# Side-chain swaps in a minibinder against a Pseudomonadota rhodanese domain-containing protein

Target sequence: MSSSATSPFISRIPAAARLIYVSTEASLPDNLLPNSLPTWIARHYAGEGGGDRGRLPLPERAAVRAWLAQEGIDSQTDVVVYDAGNGSSAARAWWVLNWAGHHRVAILDGGLKSGNPEAAAAEPTVFTSHGSFQSITSEEIGQNPQGFLLVDARGTSAFDGDGSAPAHLPGAINIPMALLQDAEGKLLPYSQRKGLVDEFNLKQRDRPLVIYCGSGNAAAWLAAALQDLDIDPTLYVGSWSAWSARQA

Starting minibinder: SRRRRLRRRIRRYRILRYVKSVIEMILAVIRGLREGKSKEQIKDIVLDNEDVNDFILKLVLEVIDALKN

In silico complex, binder last:
Amino acid sequence: MSSSATSPFISRIPAAARLIYVSTEASLPDNLLPNSLPTWIARHYAGEGGGDRGRLPLPERAAVRAWLAQEGIDSQTDVVVYDAGNGSSAARAWWVLNWAGHHRVAILDGGLKSGNPEAAAAEPTVFTSHGSFQSITSEEIGQNPQGFLLVDARGTSAFDGDGSAPAHLPGAINIPMALLQDAEGKLLPYSQRKGLVDEFNLKQRDRPLVIYCGSGNAAAWLAAALQDLDIDPTLYVGSWSAWSARQA
Amino acid sequence: SRRRRLRRRIRRYRILRYVKSVIEMILAVIRGLREGKSKEQIKDIVLDNEDVNDFILKLVLEVIDALKN
């Protein structure tokens, strides 16, 4: 058994890396890791939300490249993204940066809660993420939903709904992001994740794999968690928020 | 069996994550109220939740509306 790709998750921060904190809230914690560049999901990693676009549509690639340049982040700059929550915001940033052409990005496993000291030297980590970083639109899915293996990364209660109305994309299966995390919210070991992936037949699929969630953040995390298993999903970034609005 | 262990693992994680997510959402709403956030800002916190169904989210939003009258 071999892995052909490295995980984008790291447990220690290399001394030379630029740290990027990814927030959903305007206020910042008072305990950010030293020298963190604060960023915000809605401002840096999403376009204008609303209606059929969903809550957090993709931004313009040029806008992402522009603010990276303004911050002095060029193609040779190693970036570590982290958040104060379950990692989904950091994973959104990881995905959007890669999608926009910056591939030297890693995700700090455990985020702010990890307590990871920057002084700890780690083995050199390959800061080159792998994958196509492709997105798909509501229209493309809607033309033939059965043409895709649709994976919903939301929690089971959200996926099941209350029975009064459809609560997920037609034909989707549910693989909650949290299923691939331990009790501390860190990424499960490779062998455990591989076991789960095999039970869901994600590698032996007969259709393109599409992952979605509520707004595209948990789906990005699940995509990151699958990367060292050689699974390269397409993201439906608009997710349930965009899909459900189409019926309004 | 292997399949039975997977189902128990999924069930256990789902229960723990659901309870934790609901608690964290409630705490975030309370913090937003203490900080004087608008109803719209607090509703955005609720709508970011990935674990509860739309019915529960609607109930929480209605409570927020009632509390900030």

The 69-residue binder has three helices. Helix 1 lies against target T156, S157, A178, L179 and L196, while helix 2 meets target R55. The loop leading into helix 3 runs along target R154 to G161 and reaches C213, G214 and A218. All structures and binding effects are computational estimates, untested by experiment. Each mutant is built from and compared with the best design so far, the incumbent.

(1) R14L replaces a helix 1 arginine that rests against target T156. With this swap, predicted binding comes out much stronger than for the starting design, and the mutant becomes the incumbent. L14 settles against target P176 and L179, and binder Y13 gains hydrogen bonds to the backbone of target Q181 and D182. Leucine probably suits this nonpolar patch better than a charged side chain.

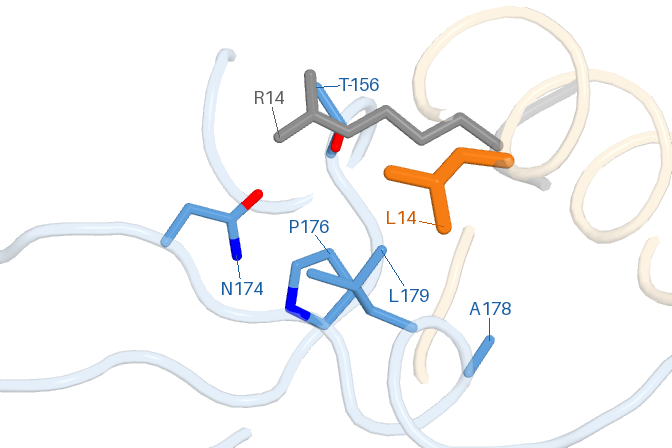
R14L near target T156, P176 and L179, with the old side chain gray, the new one orange and target residues blue. These views use one predicted model apiece and draw its polar contacts as dashes; only those that persist from model to model count as bonds in the text.

(2) Y13H/D54G changes that backbone-bonding tyrosine and an aspartate in helix 3 that hydrogen-bonds to target W240. When both swaps are applied, binding is predicted to strengthen, and both are kept. H13 bonds to the backbone of target A178 and Q181 and leans on D182, while G54 only grazes target D162. The smaller, polar ring may fit this backbone better, although the swaps are not separated here.

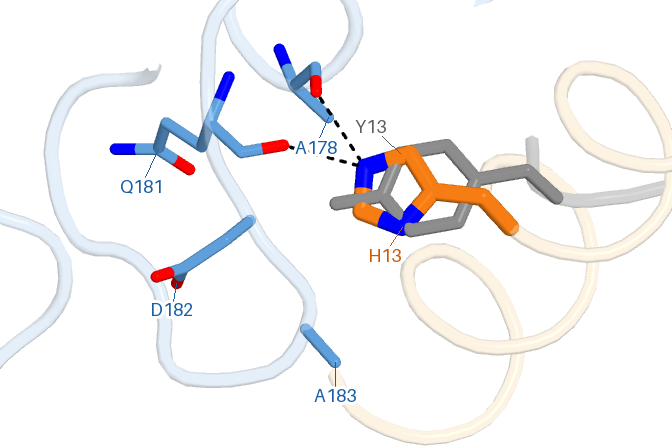
Y13H beside target A178, Q181 and D182.

(3) R31A/F55Y alters a helix 1 arginine that brushes target E25 and a helix 3 phenylalanine lying on target D162. Predicted binding holds, and the incumbent stays. A31 has no lasting contact, and Y55 still lies on D162, without the former backbone hydrogen bond. Neither the arginine nor the added hydroxyl appears to matter much.

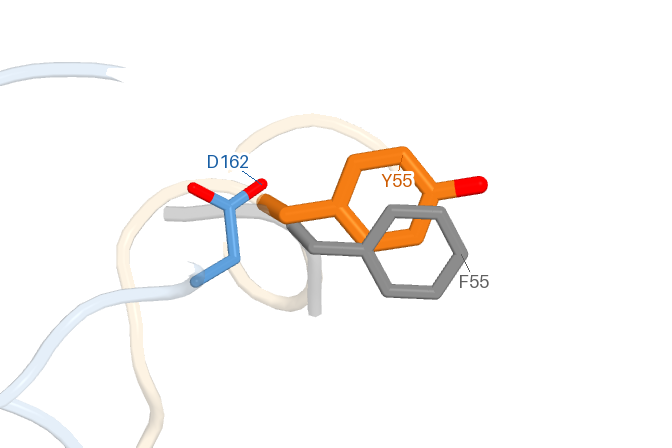
F55Y beside target D162.

(4) H13Y/E50Q changes the histidine bonded to target A178 and Q181, and a loop glutamate that bonds to target G155 and G214 and touches C213 and A218. Modeled binding comes out much weaker than for the incumbent, which is retained. Y13 still bonds to the target backbone, but Q50 loses C213 and G214. That loop may prefer a carboxylate, though either swap could cause the drop.

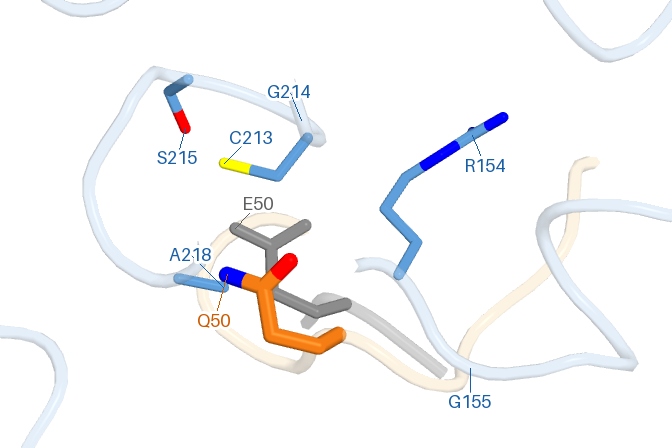
E50Q among target G155, C213, G214 and A218.

(5) Y18F/E50W removes the hydroxyl from a helix 1 tyrosine on target S157 and replaces the glutamate bonded to target G155 and G214. With these applied, binding is expected to weaken sharply, so neither is kept. F18 still meets S157, but W50 finds no stable partner, and binder D51 and F55 lose contacts while N49 picks up target T24. Tryptophan is plausibly too bulky for the glutamate's niche.

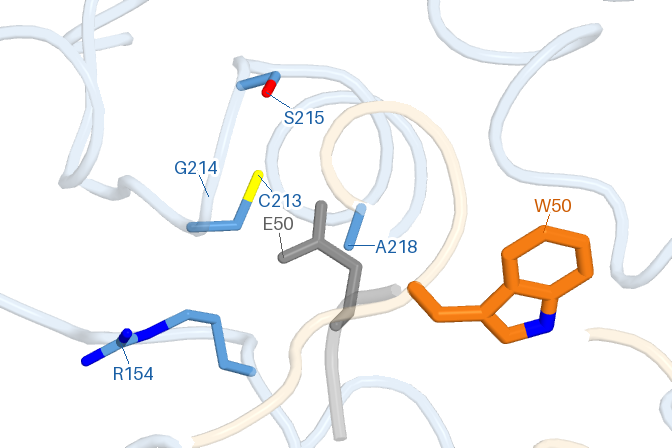
E50W near target C213, G214 and A218.

(6) K68R exchanges a helix 3 lysine that makes no persistent target contact. Computed binding holds, and the swap is not adopted. R68 is equally unengaged, as fits a conservative change outside the interface. Elsewhere, binder K20 comes near the similarly charged target K113.

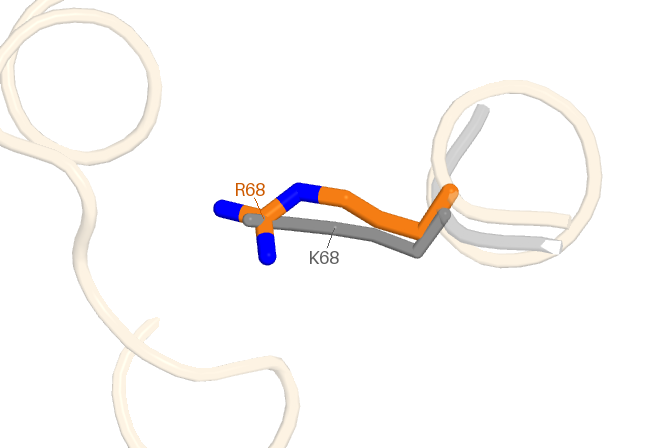
K68R, with no target residue close enough to draw.

(7) L47Q replaces a helix 2 leucine lying against target R55. With L47Q, predicted binding comes out about equal to that of the incumbent, which stays. Q47 keeps the packing and adds a hydrogen bond to R55, and binder K20 again approaches target K113. The new bond may merely replace bonds to water.

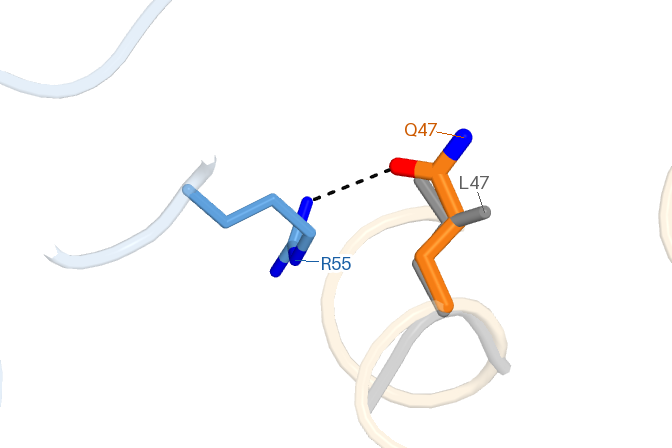
L47Q beside target R55.

(8) L14M/R17W changes helix 1 residues that both touch target A178; the arginine also bonds to target Q181 and the D182 backbone. When the pair is applied, modeled binding weakens greatly, and it is dropped. M14 spreads across target P176, A178 and L179, while W17 touches target A178 and G185 without hydrogen bonding. The added packing may not repay the lost polar contacts.

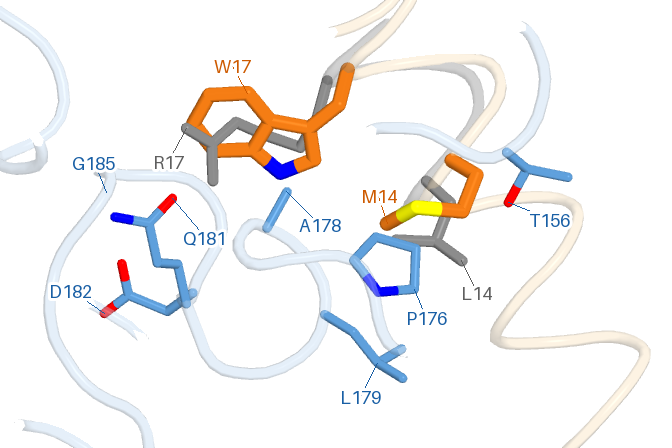
L14M/R17W near target P176, A178, L179, Q181 and G185.

(9) N53G removes a loop side chain that rests on target G161. Binding with N53G is predicted to hold, leaving the incumbent in place. The G53 backbone bonds to target S157, while binder I10 and F55 lose their packing against target L196 and D162, respectively. Gains and losses may roughly cancel.

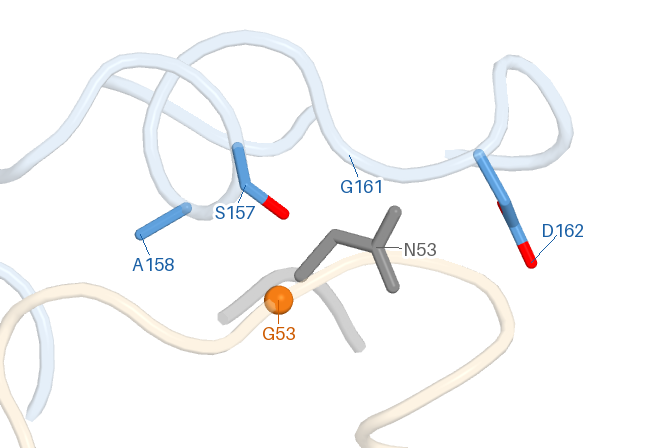
N53G near target S157, G161 and D162.

(10) H13W/F55M replaces the histidine bonded to target A178 and Q181 and the phenylalanine on target D162. Computed binding comes out far weaker than for the incumbent, and the mutant is discarded. M55 still meets D162, but W13 only skims target Q181 and D182. Losing the histidine's bonds is a likely cost, despite a new salt bridge from binder R7 to target E199.

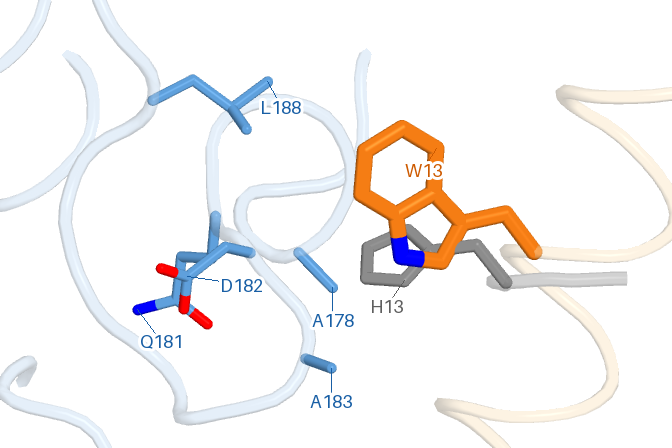
H13W beside target A178, Q181 and D182.

(11) G32A/N69S changes a helix 1 glycine and the C-terminal residue, neither in sustained contact with the target. When both are applied, binding is expected to strengthen, and this mutant becomes the incumbent. The new residues also stay off the interface. Binder K37 gains a hydrogen bond to target S27, and binder K20 sits near target K113. Alanine may steady the helix, but the contacts offer no clear explanation.

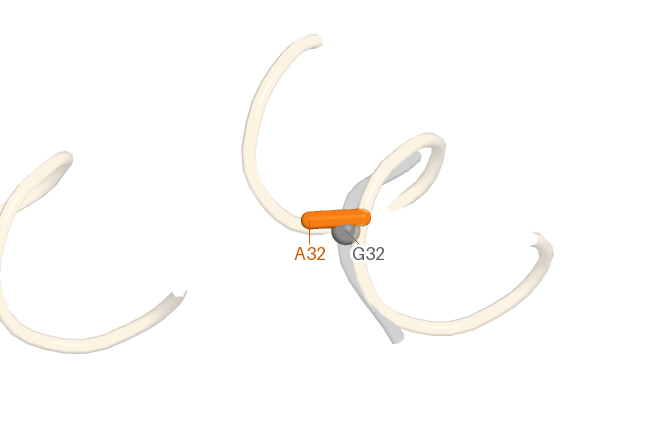
G32A, with no target residue close enough to draw.

(12) H13Y, now alone, replaces the histidine that bonds to target A178 and Q181 and leans on D182. Predicted binding worsens greatly, so histidine stays. Y13 bonds to the Q181 and D182 backbone but misses A178, and binder R17, E24 and K37 lose their links to target A183, K113 and S27, respectively. The larger ring probably shifts helix 1. This swap could therefore account for mutant 4 without E50Q.

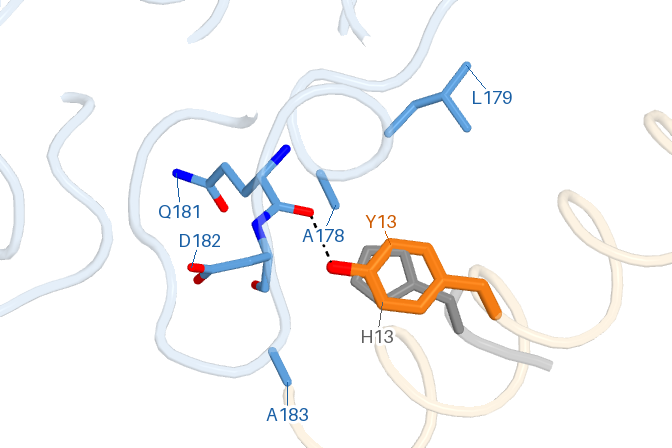
H13Y beside target A178, Q181, D182 and A183.

(13) D51I/N53Q alters a loop aspartate whose backbone pairs with that of target A158, and the asparagine on target G161. With these swaps, modeled binding comes out much weaker than for the incumbent, which stands. The mutant cannot be placed reliably on the target, so its contacts are unknown. Branched isoleucine may disfavor the loop's bound shape.

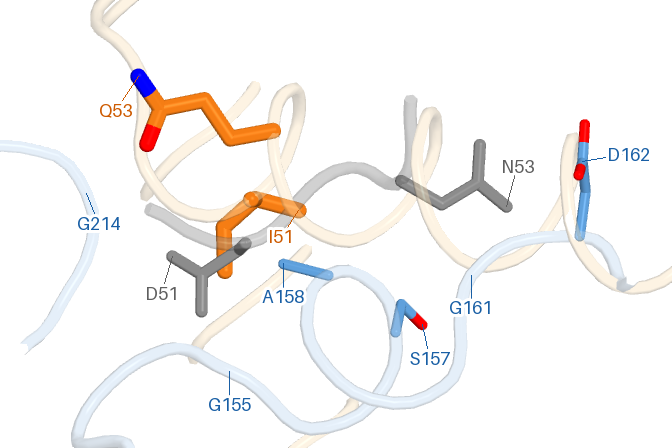
D51I/N53Q laid onto the incumbent's pose, near target S157, A158 and G161.

(14) K20D/V52A reverses a helix 1 charge near target K113 and trims a loop valine that grazes target A158. When the two are applied, binding is predicted to weaken, and neither is kept. A52 still grazes A158, but D20 forms no salt bridge. Binder N53 gains a bond to target S157, while binder R17, K37 and F55 lose contacts, perhaps outweighing any relief of repulsion.

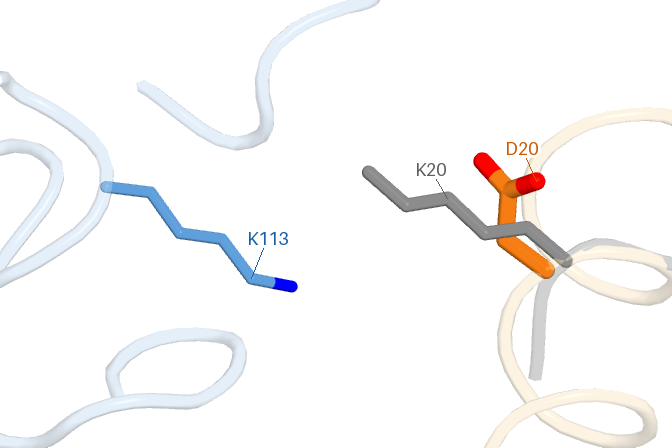
K20D near target K113.

(15) L14I/Y18T changes the helix 1 residues resting on target A178 and S157, respectively. Computed binding worsens markedly, and the incumbent remains. I14 touches target A178 and L179, but T18 hardly reaches S157. Among other shifts, binder D44 loses its salt bridge to target R55. The missing ring could be responsible, as could placing two β-branched residues in a helix.

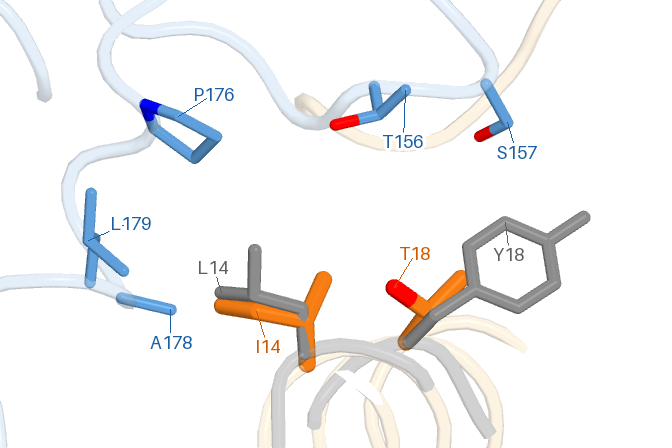
L14I/Y18T near target S157, A178 and L179.

(16) H13G/I26L removes the side chain bonded to target A178 and Q181 and changes a helix 1 isoleucine outside the interface. Predicted binding comes out far below that of the incumbent, which is kept. Neither new residue engages the target, and binder R17, E24 and K37 lose the same links as in mutant 12. Histidine's absence is the likelier cause, and glycine may also loosen the helix.

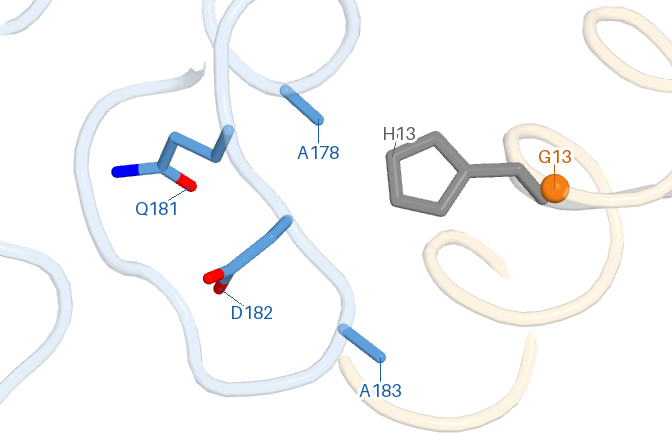
H13G beside target A178, Q181 and D182.

(17) D48K/E50Q changes a helix 2 aspartate salt-bridged to target R55 and the glutamate bonded to target G155 and G214. With both applied, binding is expected to weaken greatly, and they are not carried forward. No dependable bound arrangement emerges. Lysine plausibly repels R55, while glutamine may hold the G214 backbone less well.

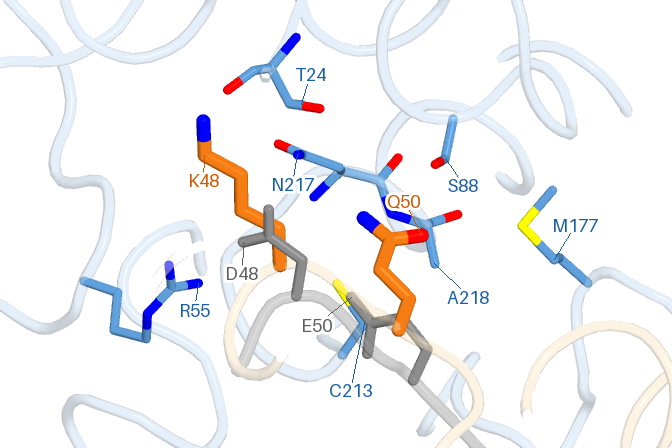
D48K/E50Q laid onto the incumbent's pose, near target R55, C213 and A218.

(18) E24W/D51Y replaces a helix 1 glutamate salt-bridged to target K113 and the aspartate backbone-paired with target A158. Modeled binding worsens sharply, and the incumbent stays. W24 scarcely reaches K113, and Y51 trades A158 for target G155 and S157, while binder Y18, K37 and D44 lose contacts. The lost charge pair and a displaced loop may both contribute.

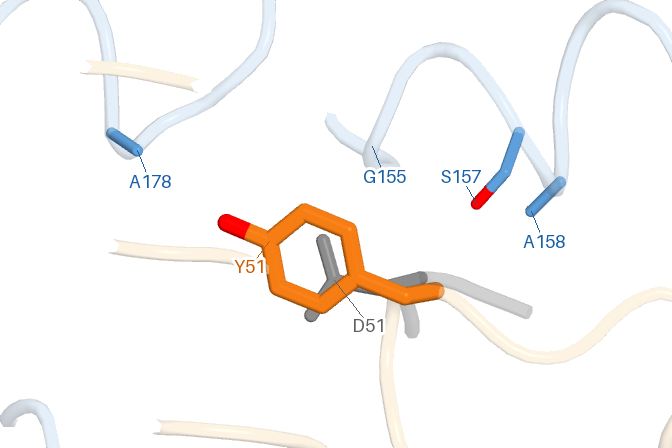
D51Y near target G155, S157 and A158.

The best design overall is mutant 11, which carries Y13H/R14L/G32A/D54G/N69S and is predicted to bind much more strongly than the starting design.

Final sequence: SRRRRLRRRIRRHLILRYVKSVIEMILAVIRALREGKSKEQIKDIVLDNEDVNGFILKLVLEVIDALKS

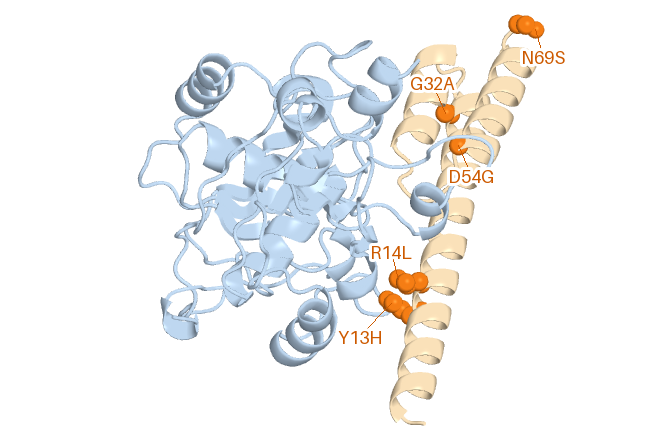
The final complex, with the target pale blue, the binder pale orange and side chains that differ from the start as orange spheres.

The predictions most clearly favor two binder residues, each tested alone: leucine over arginine at 14, beside target A178, and histidine at 13, bonding to the backbone of target A178 and Q181. Every mutant replacing that histidine, whether with a larger ring or with glycine, fares far worse. Paired swaps suggest, less firmly, keeping a hydrogen-bonding arginine at 17, an aromatic ring at 18 against target S157, and an acid at 24 facing target K113.

Beyond helix 1, the favored binder presents acidic D44 and D48 to target R55, fits E50 against target C213, G214 and A218, and pairs the backbone of E50 and D51 with target G155 and A158. The predictions argue against removing charge or adding bulk at 48, 50 and 51, although none was changed alone. Binder positions 31, 47, 53, 55 and 68 tolerate at least one alternative, and G32A/N69S helps without direct contact. An extra hydrogen bond or more packing does not by itself improve predicted binding, particularly when existing polar contacts are lost.